Scientist: The target is a cation transporter from Peptostreptococcaceae, or possibly one domain of it, and the binder is a 66-residue minibinder.

Target: MGACSISKKEIILGGLNCAHCAEVINEKVSKLEEIEYCNLNFINKKLTLEIACDSNIDEDLVIKKVIKMINDIEPGLDIKVLRDEKIKNKEVEITLGGLNCAHC

Starting binder: SVKDYLVKLLEKVAEDPDPDSFKEALKEVKDEIKDPEDKKKLKKKLKNQLEDYDDLQAVVDEEFDS

Folding the sequences together gives this model.
């Protein structure tokens, strides 16, 4: 509530088959100022991020930046953003080709 | 290097998460590493990556703590 909590995000990197690429991704994403914790588990293909708690940080933009970095390192991955909680009131749609971005 | 050894071991686990096969591969890597700091680093990275594989974590503990 008044105490700002670090936002935790989990991203699945479907098709990730290069453990070297995984280490590069983990290292480069960890260097982002918005990221307080980054761990890419190659076995599970799961990238766990903790995003800094700051009202000036747009989590969606951070996630998009991370996804672009991943694609630059290993193109062709099937990247899916997961949530820790299944909250029905969340208006986030993932893996549907960006339905909310269809205005262009 | 520790990164190269980690990569090799993780790719092997991803193909076949068999504890016996992993133990054999880990022994070979451990014998090639002479620097105790590198062994420590590899152990830490492996346990972090194998958090869902209790059997493989036990293998890591046995090989590096014995």
């Amino acid at each position: 509530m008044g105490a700002c909590s670090i936002s935790k995000k989990e991203i699945i990197l479907g098709g990730l088959n290069c453990a070297h690429c995984a280490e590069v991704i983990n290292e480069k994403v960890s260097k982002l100022e918005e990221i307080e914790y980054c761990n890419l588990n190659f076995i599970n293909k799961k990238l766990t991020l903790e995003i800094a708690c700051d009202s000036n940080i747009d989590e969606d933009l951070v996630i998009k930046k991370v996804i672009k970095m991943i694609n630059d390192i290993e193109p062709g991955l099937d990247i899916k953003v997961l949530r820790d909680e299944k909250i029905k009131n969340k208006e986030v749609e993932i893996t549907l080709g960006g339905l909310n971005c269809a205005h262009c | 290097s520790v990164k190269d050894y980690l990569v090799k071991l993780l790719e092997k686990v991803a193909e076949d998460p068999d504890p016996d096969s992993f133990k054999e591969a880990l022994k070979e890597v451990k014998d090639e590493i002479k620097d105790p700091e590198d062994k420590k680093k590899l152990k830490k990275k492996l346990k972090n990556q194998l958090e869902d594989y209790d059997d493989l974590q036990a293998v890591v503990d046995e090989e590096f703590d014995s």

Where do they meet?

Colleague: At a target helix bearing Ala19, His20 and Glu23, a strand running from Asn39 to Asn41, and a loop from Phe42 to Asn44. All structures and outcomes here are model predictions, and real binding may differ.

Scientist: Does the variant with asparagine in place of the binder's Gln49 hold the target more tightly?

Colleague: Seemingly yes, as modelled. In the binder's third helix, glutamine hydrogen-bonds to the target's Leu40 and Phe42 backbone and contacts Asn41. Asparagine keeps only the Phe42 bond, but the binder's Lys45 gains a salt bridge to the target's Glu23, and its Asn48 now bonds to the target's Asn39 through its own backbone. The shorter amide may let the helix settle better. This becomes the parent sequence, the basis for further mutations.

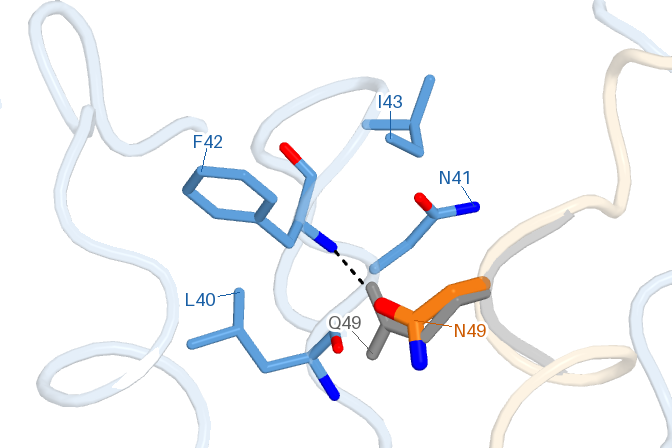
Asparagine (orange) in place of Gln49 (gray, overlaid on the new pose), with target residues Leu40 to Ile43 in blue. These views use one predicted model apiece and draw its polar contacts as dashes; some don't hold up in repeat predictions, and the text doesn't count them.

Scientist: How would binding shift with serine in place of Asn49?

Colleague: It is predicted to weaken sharply, with no reliable pose. Serine may be too short to reach the target's Phe42 backbone. Asparagine stays.

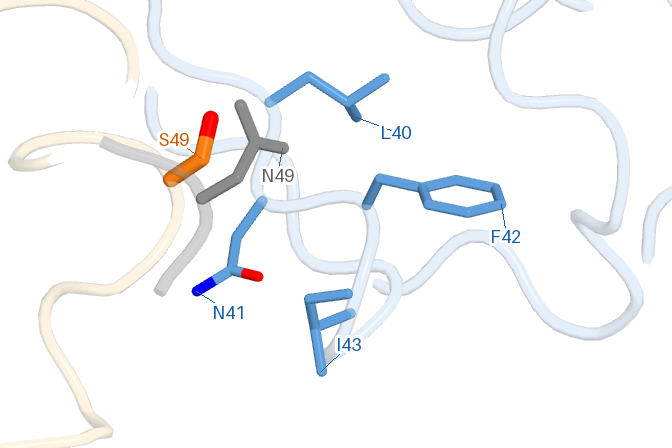
Serine in place of Asn49, beside target residues Leu40 to Ile43.

Scientist: Would tyrosine in place of Glu11 make a stronger or a weaker candidate?

Colleague: Stronger, the prediction suggests. In the first helix, glutamate only rests against the target's Ala19. Tyrosine keeps that contact, hydrogen-bonds to Ala19's backbone and packs against Phe42. A ring with a hydroxyl seems suited to this patch of nonpolar side chains and accessible backbone. It joins the parent sequence.

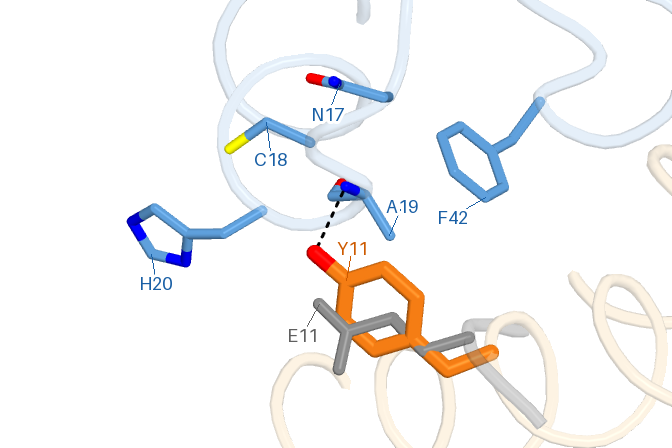
Tyrosine in place of Glu11, near the target's Ala19 and Phe42.

Scientist: Does histidine in place of Val7 tighten the grip?

Colleague: Seemingly not; the predicted grip loosens greatly. Valine, also in the first helix, nestles against the target's Ala19 and His20, whereas the variant has no dependable pose. A larger, polar ring probably fits poorly there, so valine remains.

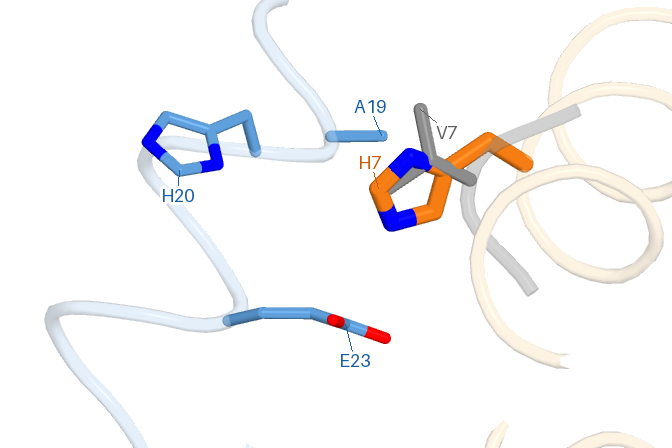
Histidine in place of Val7, by the target's Ala19, His20 and Glu23.

Scientist: How would binding change with arginine in place of Glu51?

Colleague: It would likely weaken a great deal, and the model cannot place the binder with confidence. This loop glutamate only grazes the target's Asn41, so its contacts don't explain the loss. Reversing the charge near the target's Lys46 may contribute. The mutation is dropped.

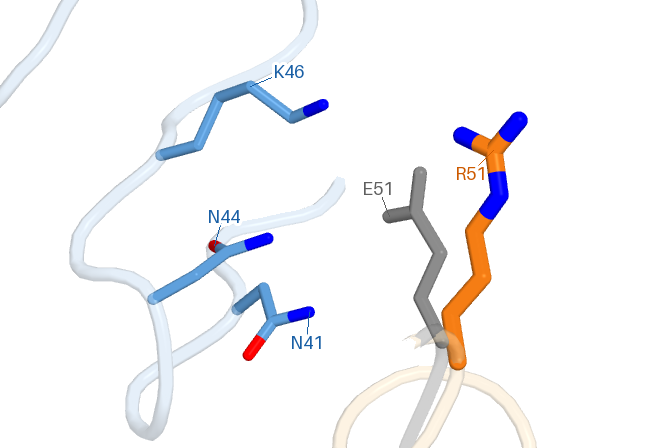
Arginine in place of Glu51, overlaid on the earlier pose, with the target's Asn41, Asn44 and Lys46.

Scientist: Is the variant with histidine in place of Asn49 a stronger or a weaker candidate?

Colleague: Weaker, by prediction. Histidine keeps the bond to the target's Phe42 backbone, adds bonds to Leu40 and Asn41, and packs on Asn41 and Phe42. Yet the binder's Leu10 and Asn48 lose their packing on the target's Ile43 and Asn39, respectively. Like glutamine, a larger residue may gain local contacts at the expense of the wider fit. Asparagine is kept.

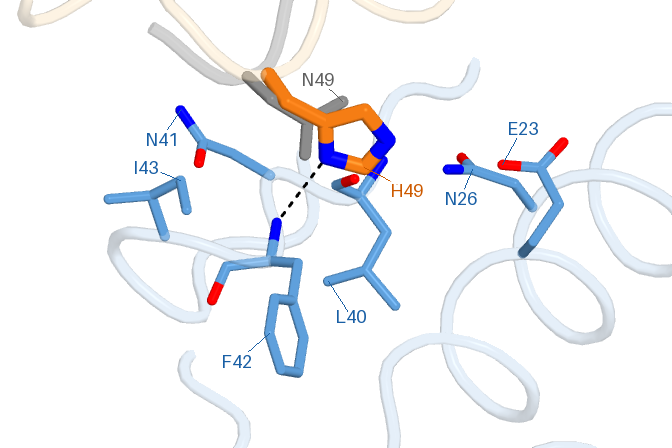
Histidine in place of Asn49, alongside target residues Leu40 to Ile43.

Scientist: Does aspartate in place of Leu6 give a tighter hold?

Colleague: Seemingly not; the modelled hold is far looser, and no trustworthy pose emerges. Leucine, in the first helix, lies against the target's Glu23. Aspartate removes nonpolar surface and probably repels that glutamate. Leucine stays.

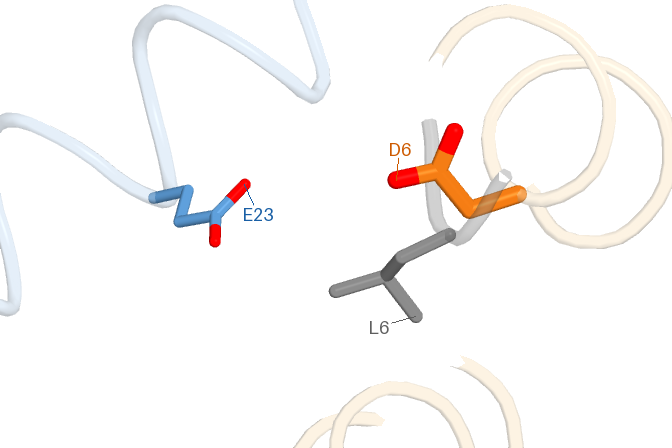
Aspartate in place of Leu6, near the target's Glu23.

Scientist: What would phenylalanine in place of Glu51 do to binding?

Colleague: It is expected to weaken it severely. The light touch on the target's Asn41 gives way to an uncertain pose. A nonpolar ring may be ill suited to these polar surroundings, and the parent sequence is unchanged.

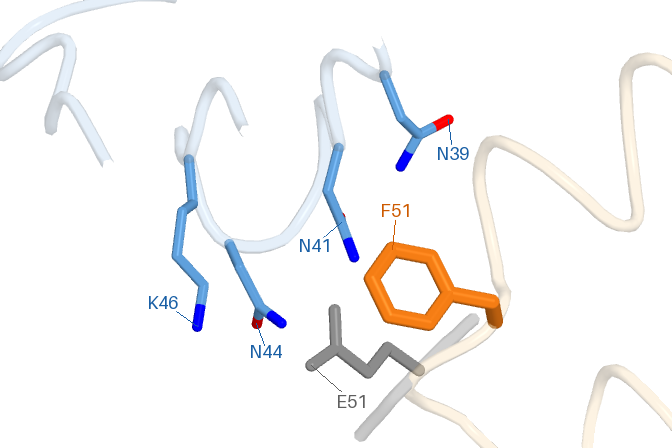
Phenylalanine in place of Glu51, with the target's Asn39, Asn41, Asn44 and Lys46.

Scientist: Is the candidate stronger or weaker with phenylalanine in place of Asp52?

Colleague: Much weaker, it seems from the model. The loop aspartate hydrogen-bonds to the target's Asn44. Phenylalanine leans on the same residue, but packing apparently cannot replace that bond. Aspartate remains.

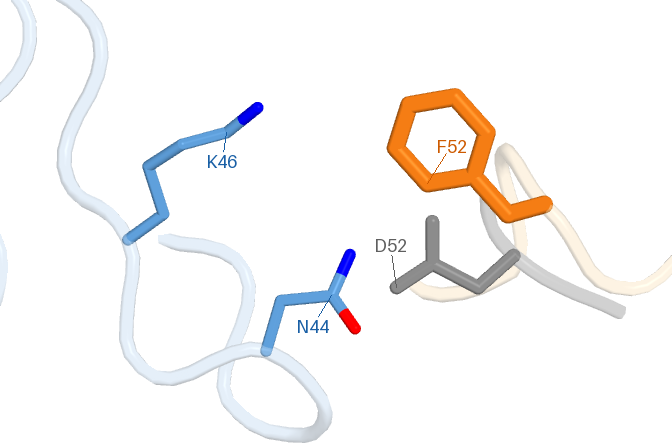
Phenylalanine in place of Asp52, near the target's Asn44 and Lys46.

Scientist: Does the variant with phenylalanine in place of Leu6 hold on more tightly?

Colleague: Seemingly not; its predicted grip slackens markedly. Both residues pack against the target's Glu23, so the contacts leave this unexplained. Since aspartate also fares badly, leucine's shape may matter as well as its nonpolar character. We keep it.

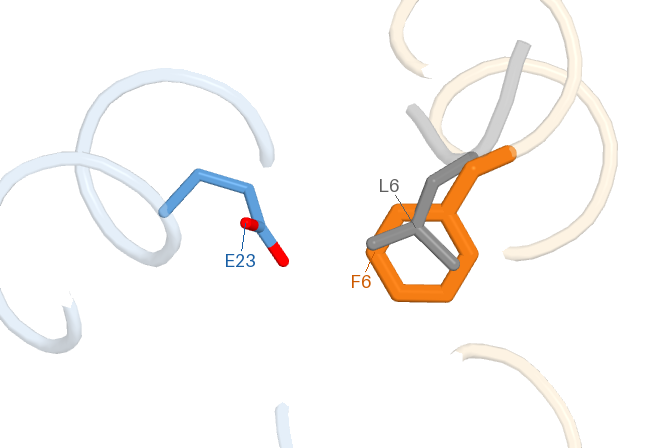
Phenylalanine in place of Leu6, beside the target's Glu23.

Scientist: How would binding shift if the binder took on histidine in place of Lys45?

Colleague: It would likely become far weaker in the model. Lysine reaches from the third helix to form a salt bridge with the target's Glu23. Histidine, shorter and mostly neutral, hardly meets it, and the binder's Asn48 stops packing on the target's Asn39. Reach and charge both appear important, so histidine is set aside.

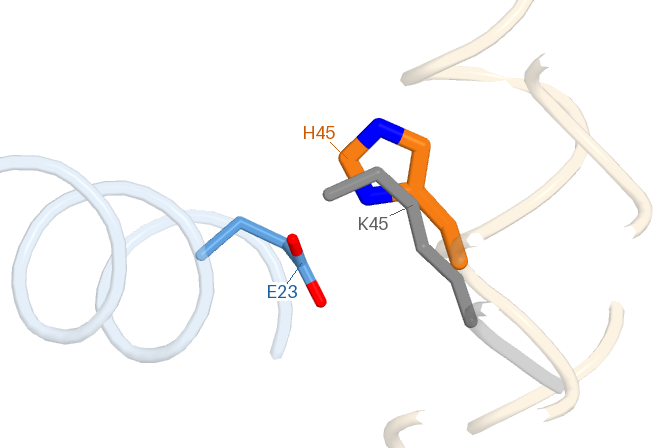
Histidine in place of Lys45, with the target's Glu23.

Scientist: Would alanine in place of Glu51 make a stronger or a weaker candidate?

Colleague: Far weaker, as computed. Glutamate brushes the target's Asn41, while alanine makes no lasting target contact. Bulk alone therefore cannot account for the losses here. All three replacements remove the carboxylate, which may matter more than its contacts suggest. Glutamate stays.

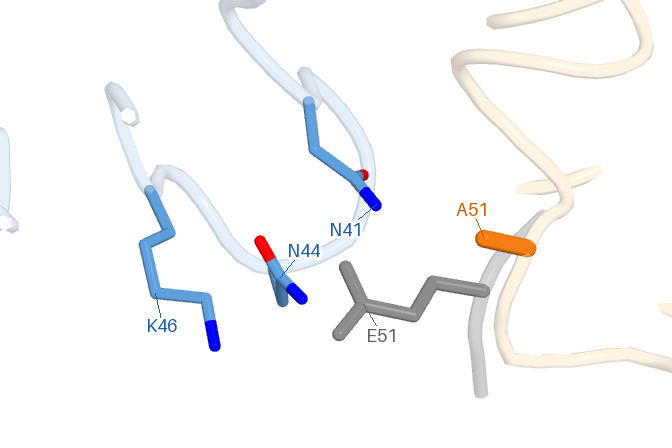
Alanine in place of Glu51, with the target's Asn41, Asn44 and Lys46.

Scientist: Does valine in place of Tyr11 firm up the hold?

Colleague: Seemingly not; the predicted hold loosens. Valine scarcely reaches the target's Ala19, giving up tyrosine's backbone bond there and its packing on Phe42. Being nonpolar is apparently not enough, and tyrosine is retained.

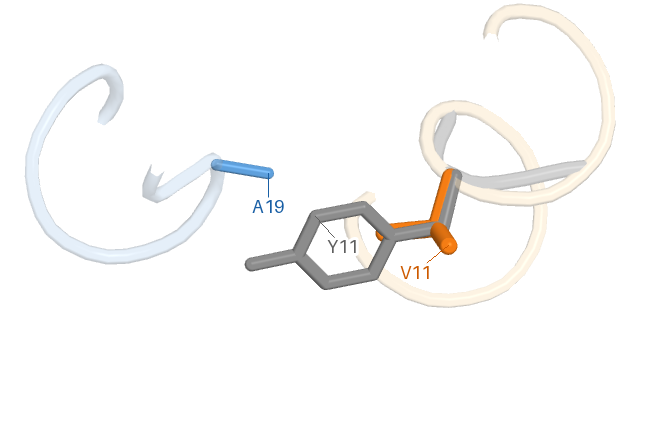
Valine in place of Tyr11, with the old binder overlaid on the new pose, near the target's Ala19.

Scientist: How would binding respond to histidine in place of Asp52?

Colleague: It is predicted to weaken greatly. The hydrogen bond to the target's Asn44 dwindles to a glancing contact. As with phenylalanine, a ring seems a poor substitute for a short, charged acceptor. Aspartate stays.

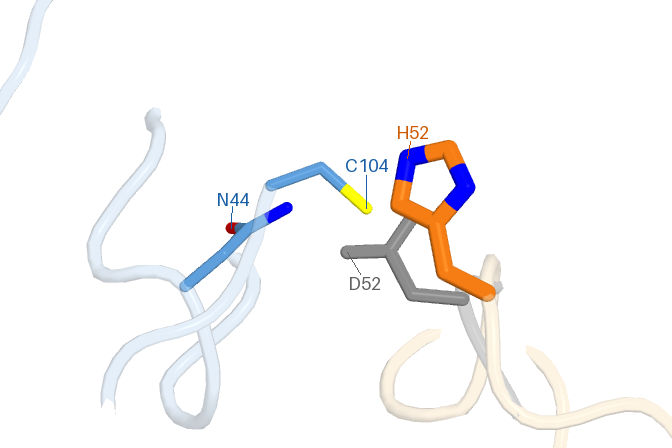
Histidine in place of Asp52, with the old binder overlaid on the new pose, near the target's Asn44 and Cys104.

Scientist: Would the variant with arginine in place of Lys45 be stronger or weaker?

Colleague: Stronger, it seems from the prediction. Arginine preserves the salt bridge to the target's Glu23 and adds hydrogen bonds to Asn39 and the Leu40 backbone. The binder's Glu51 also gains a bond to the target's Asn41. With several donors, arginine's guanidinium group can plausibly engage the target's helix and strand together. It enters the parent sequence.

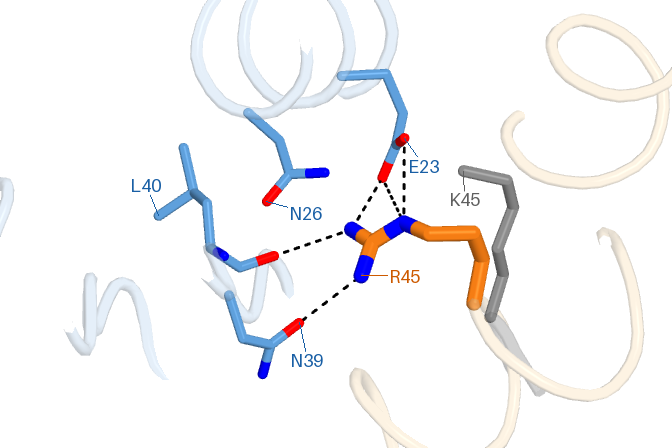
Arginine in place of Lys45, with the target's Glu23, Asn26, Asn39 and Leu40.

Scientist: Does the variant with aspartate in place of Tyr11 grip more tightly?

Colleague: Seemingly not; its modelled grip loosens. Aspartate only skims the target's Ala19 and Phe42, losing the backbone bond, and the binder's Glu51 loses its bond to the target's Asn41. Like glutamate and valine, it probably covers this patch less well than tyrosine, which stays.

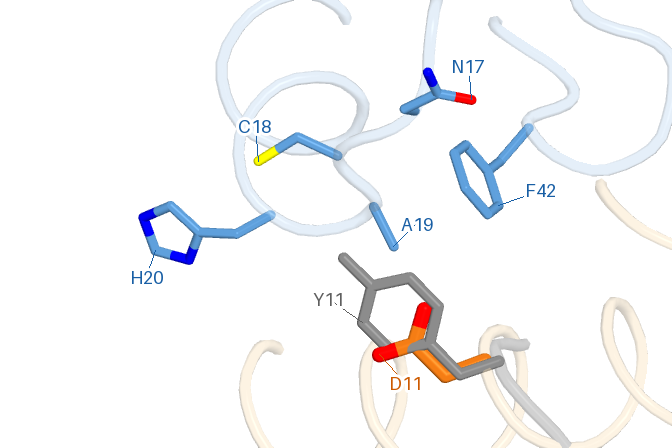
Aspartate in place of Tyr11, near the target's Ala19 and Phe42.

Scientist: How would binding shift with glycine in place of Asp65?

Colleague: It would probably stay about the same, by prediction. Neither residue, at this position in the fourth helix, keeps steady contact with the target. The mutation is not carried forward.

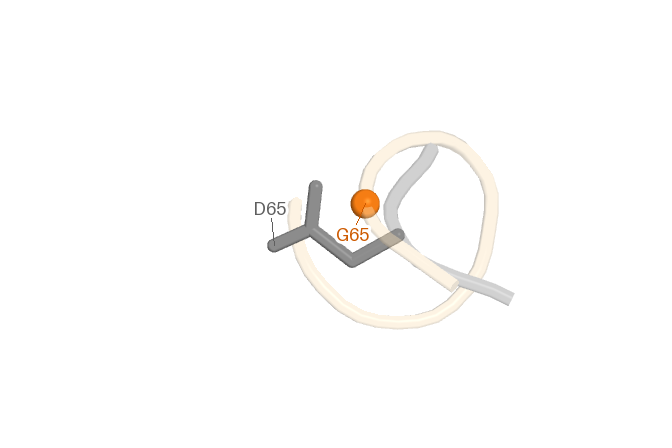
Glycine in place of Asp65, with no target residue close enough to show.

Scientist: Which design comes out best overall?

Colleague: The one combining Tyr11, Arg45 and Asn49. It is predicted to bind far better than the starting binder, and its interface is modelled with confidence.

Final binder: SVKDYLVKLLYKVAEDPDPDSFKEALKEVKDEIKDPEDKKKLKKRLKNNLEDYDDLQAVVDEEFDS

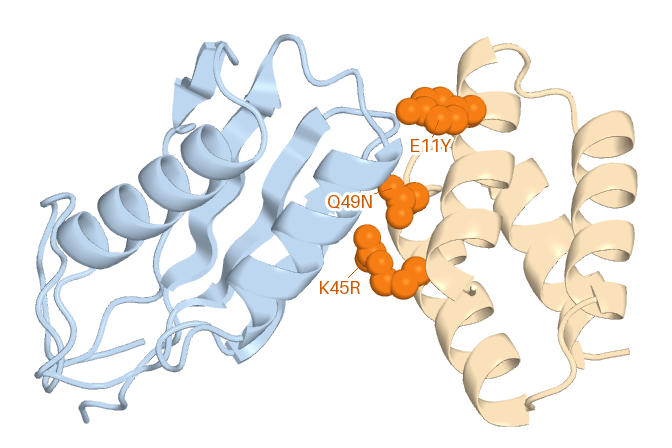
The final complex, with the target pale blue, the binder pale orange and the mutated side chains as orange spheres.

Scientist: So what does this target want from a binder?

Colleague: The predictions favor a close-fitting, largely nonpolar first helix: Leu6 against the target's Glu23, a compact Val7 against Ala19 and His20, and Tyr11 spanning Ala19 and Phe42 with a backbone hydrogen bond. The binder's Leu10, Val13 and Tyr53 cover the target's Ile43, and its Lys3 pairs with the target's Glu27, though those positions are untested.

The rest is mostly polar. The predictions favor a long, positive arginine at binder position 45 for the target's Glu23 and strand, an asparagine-sized amide at 49 for the Phe42 backbone, and acids at 51 and 52 for the target's Asn39, Asn41 and Asn44. They disfavor rings at binder positions 6, 7, 45, 49, 51 and 52, an acid at 6, shorter side chains at 11, serine at 49, and losing either loop carboxylate.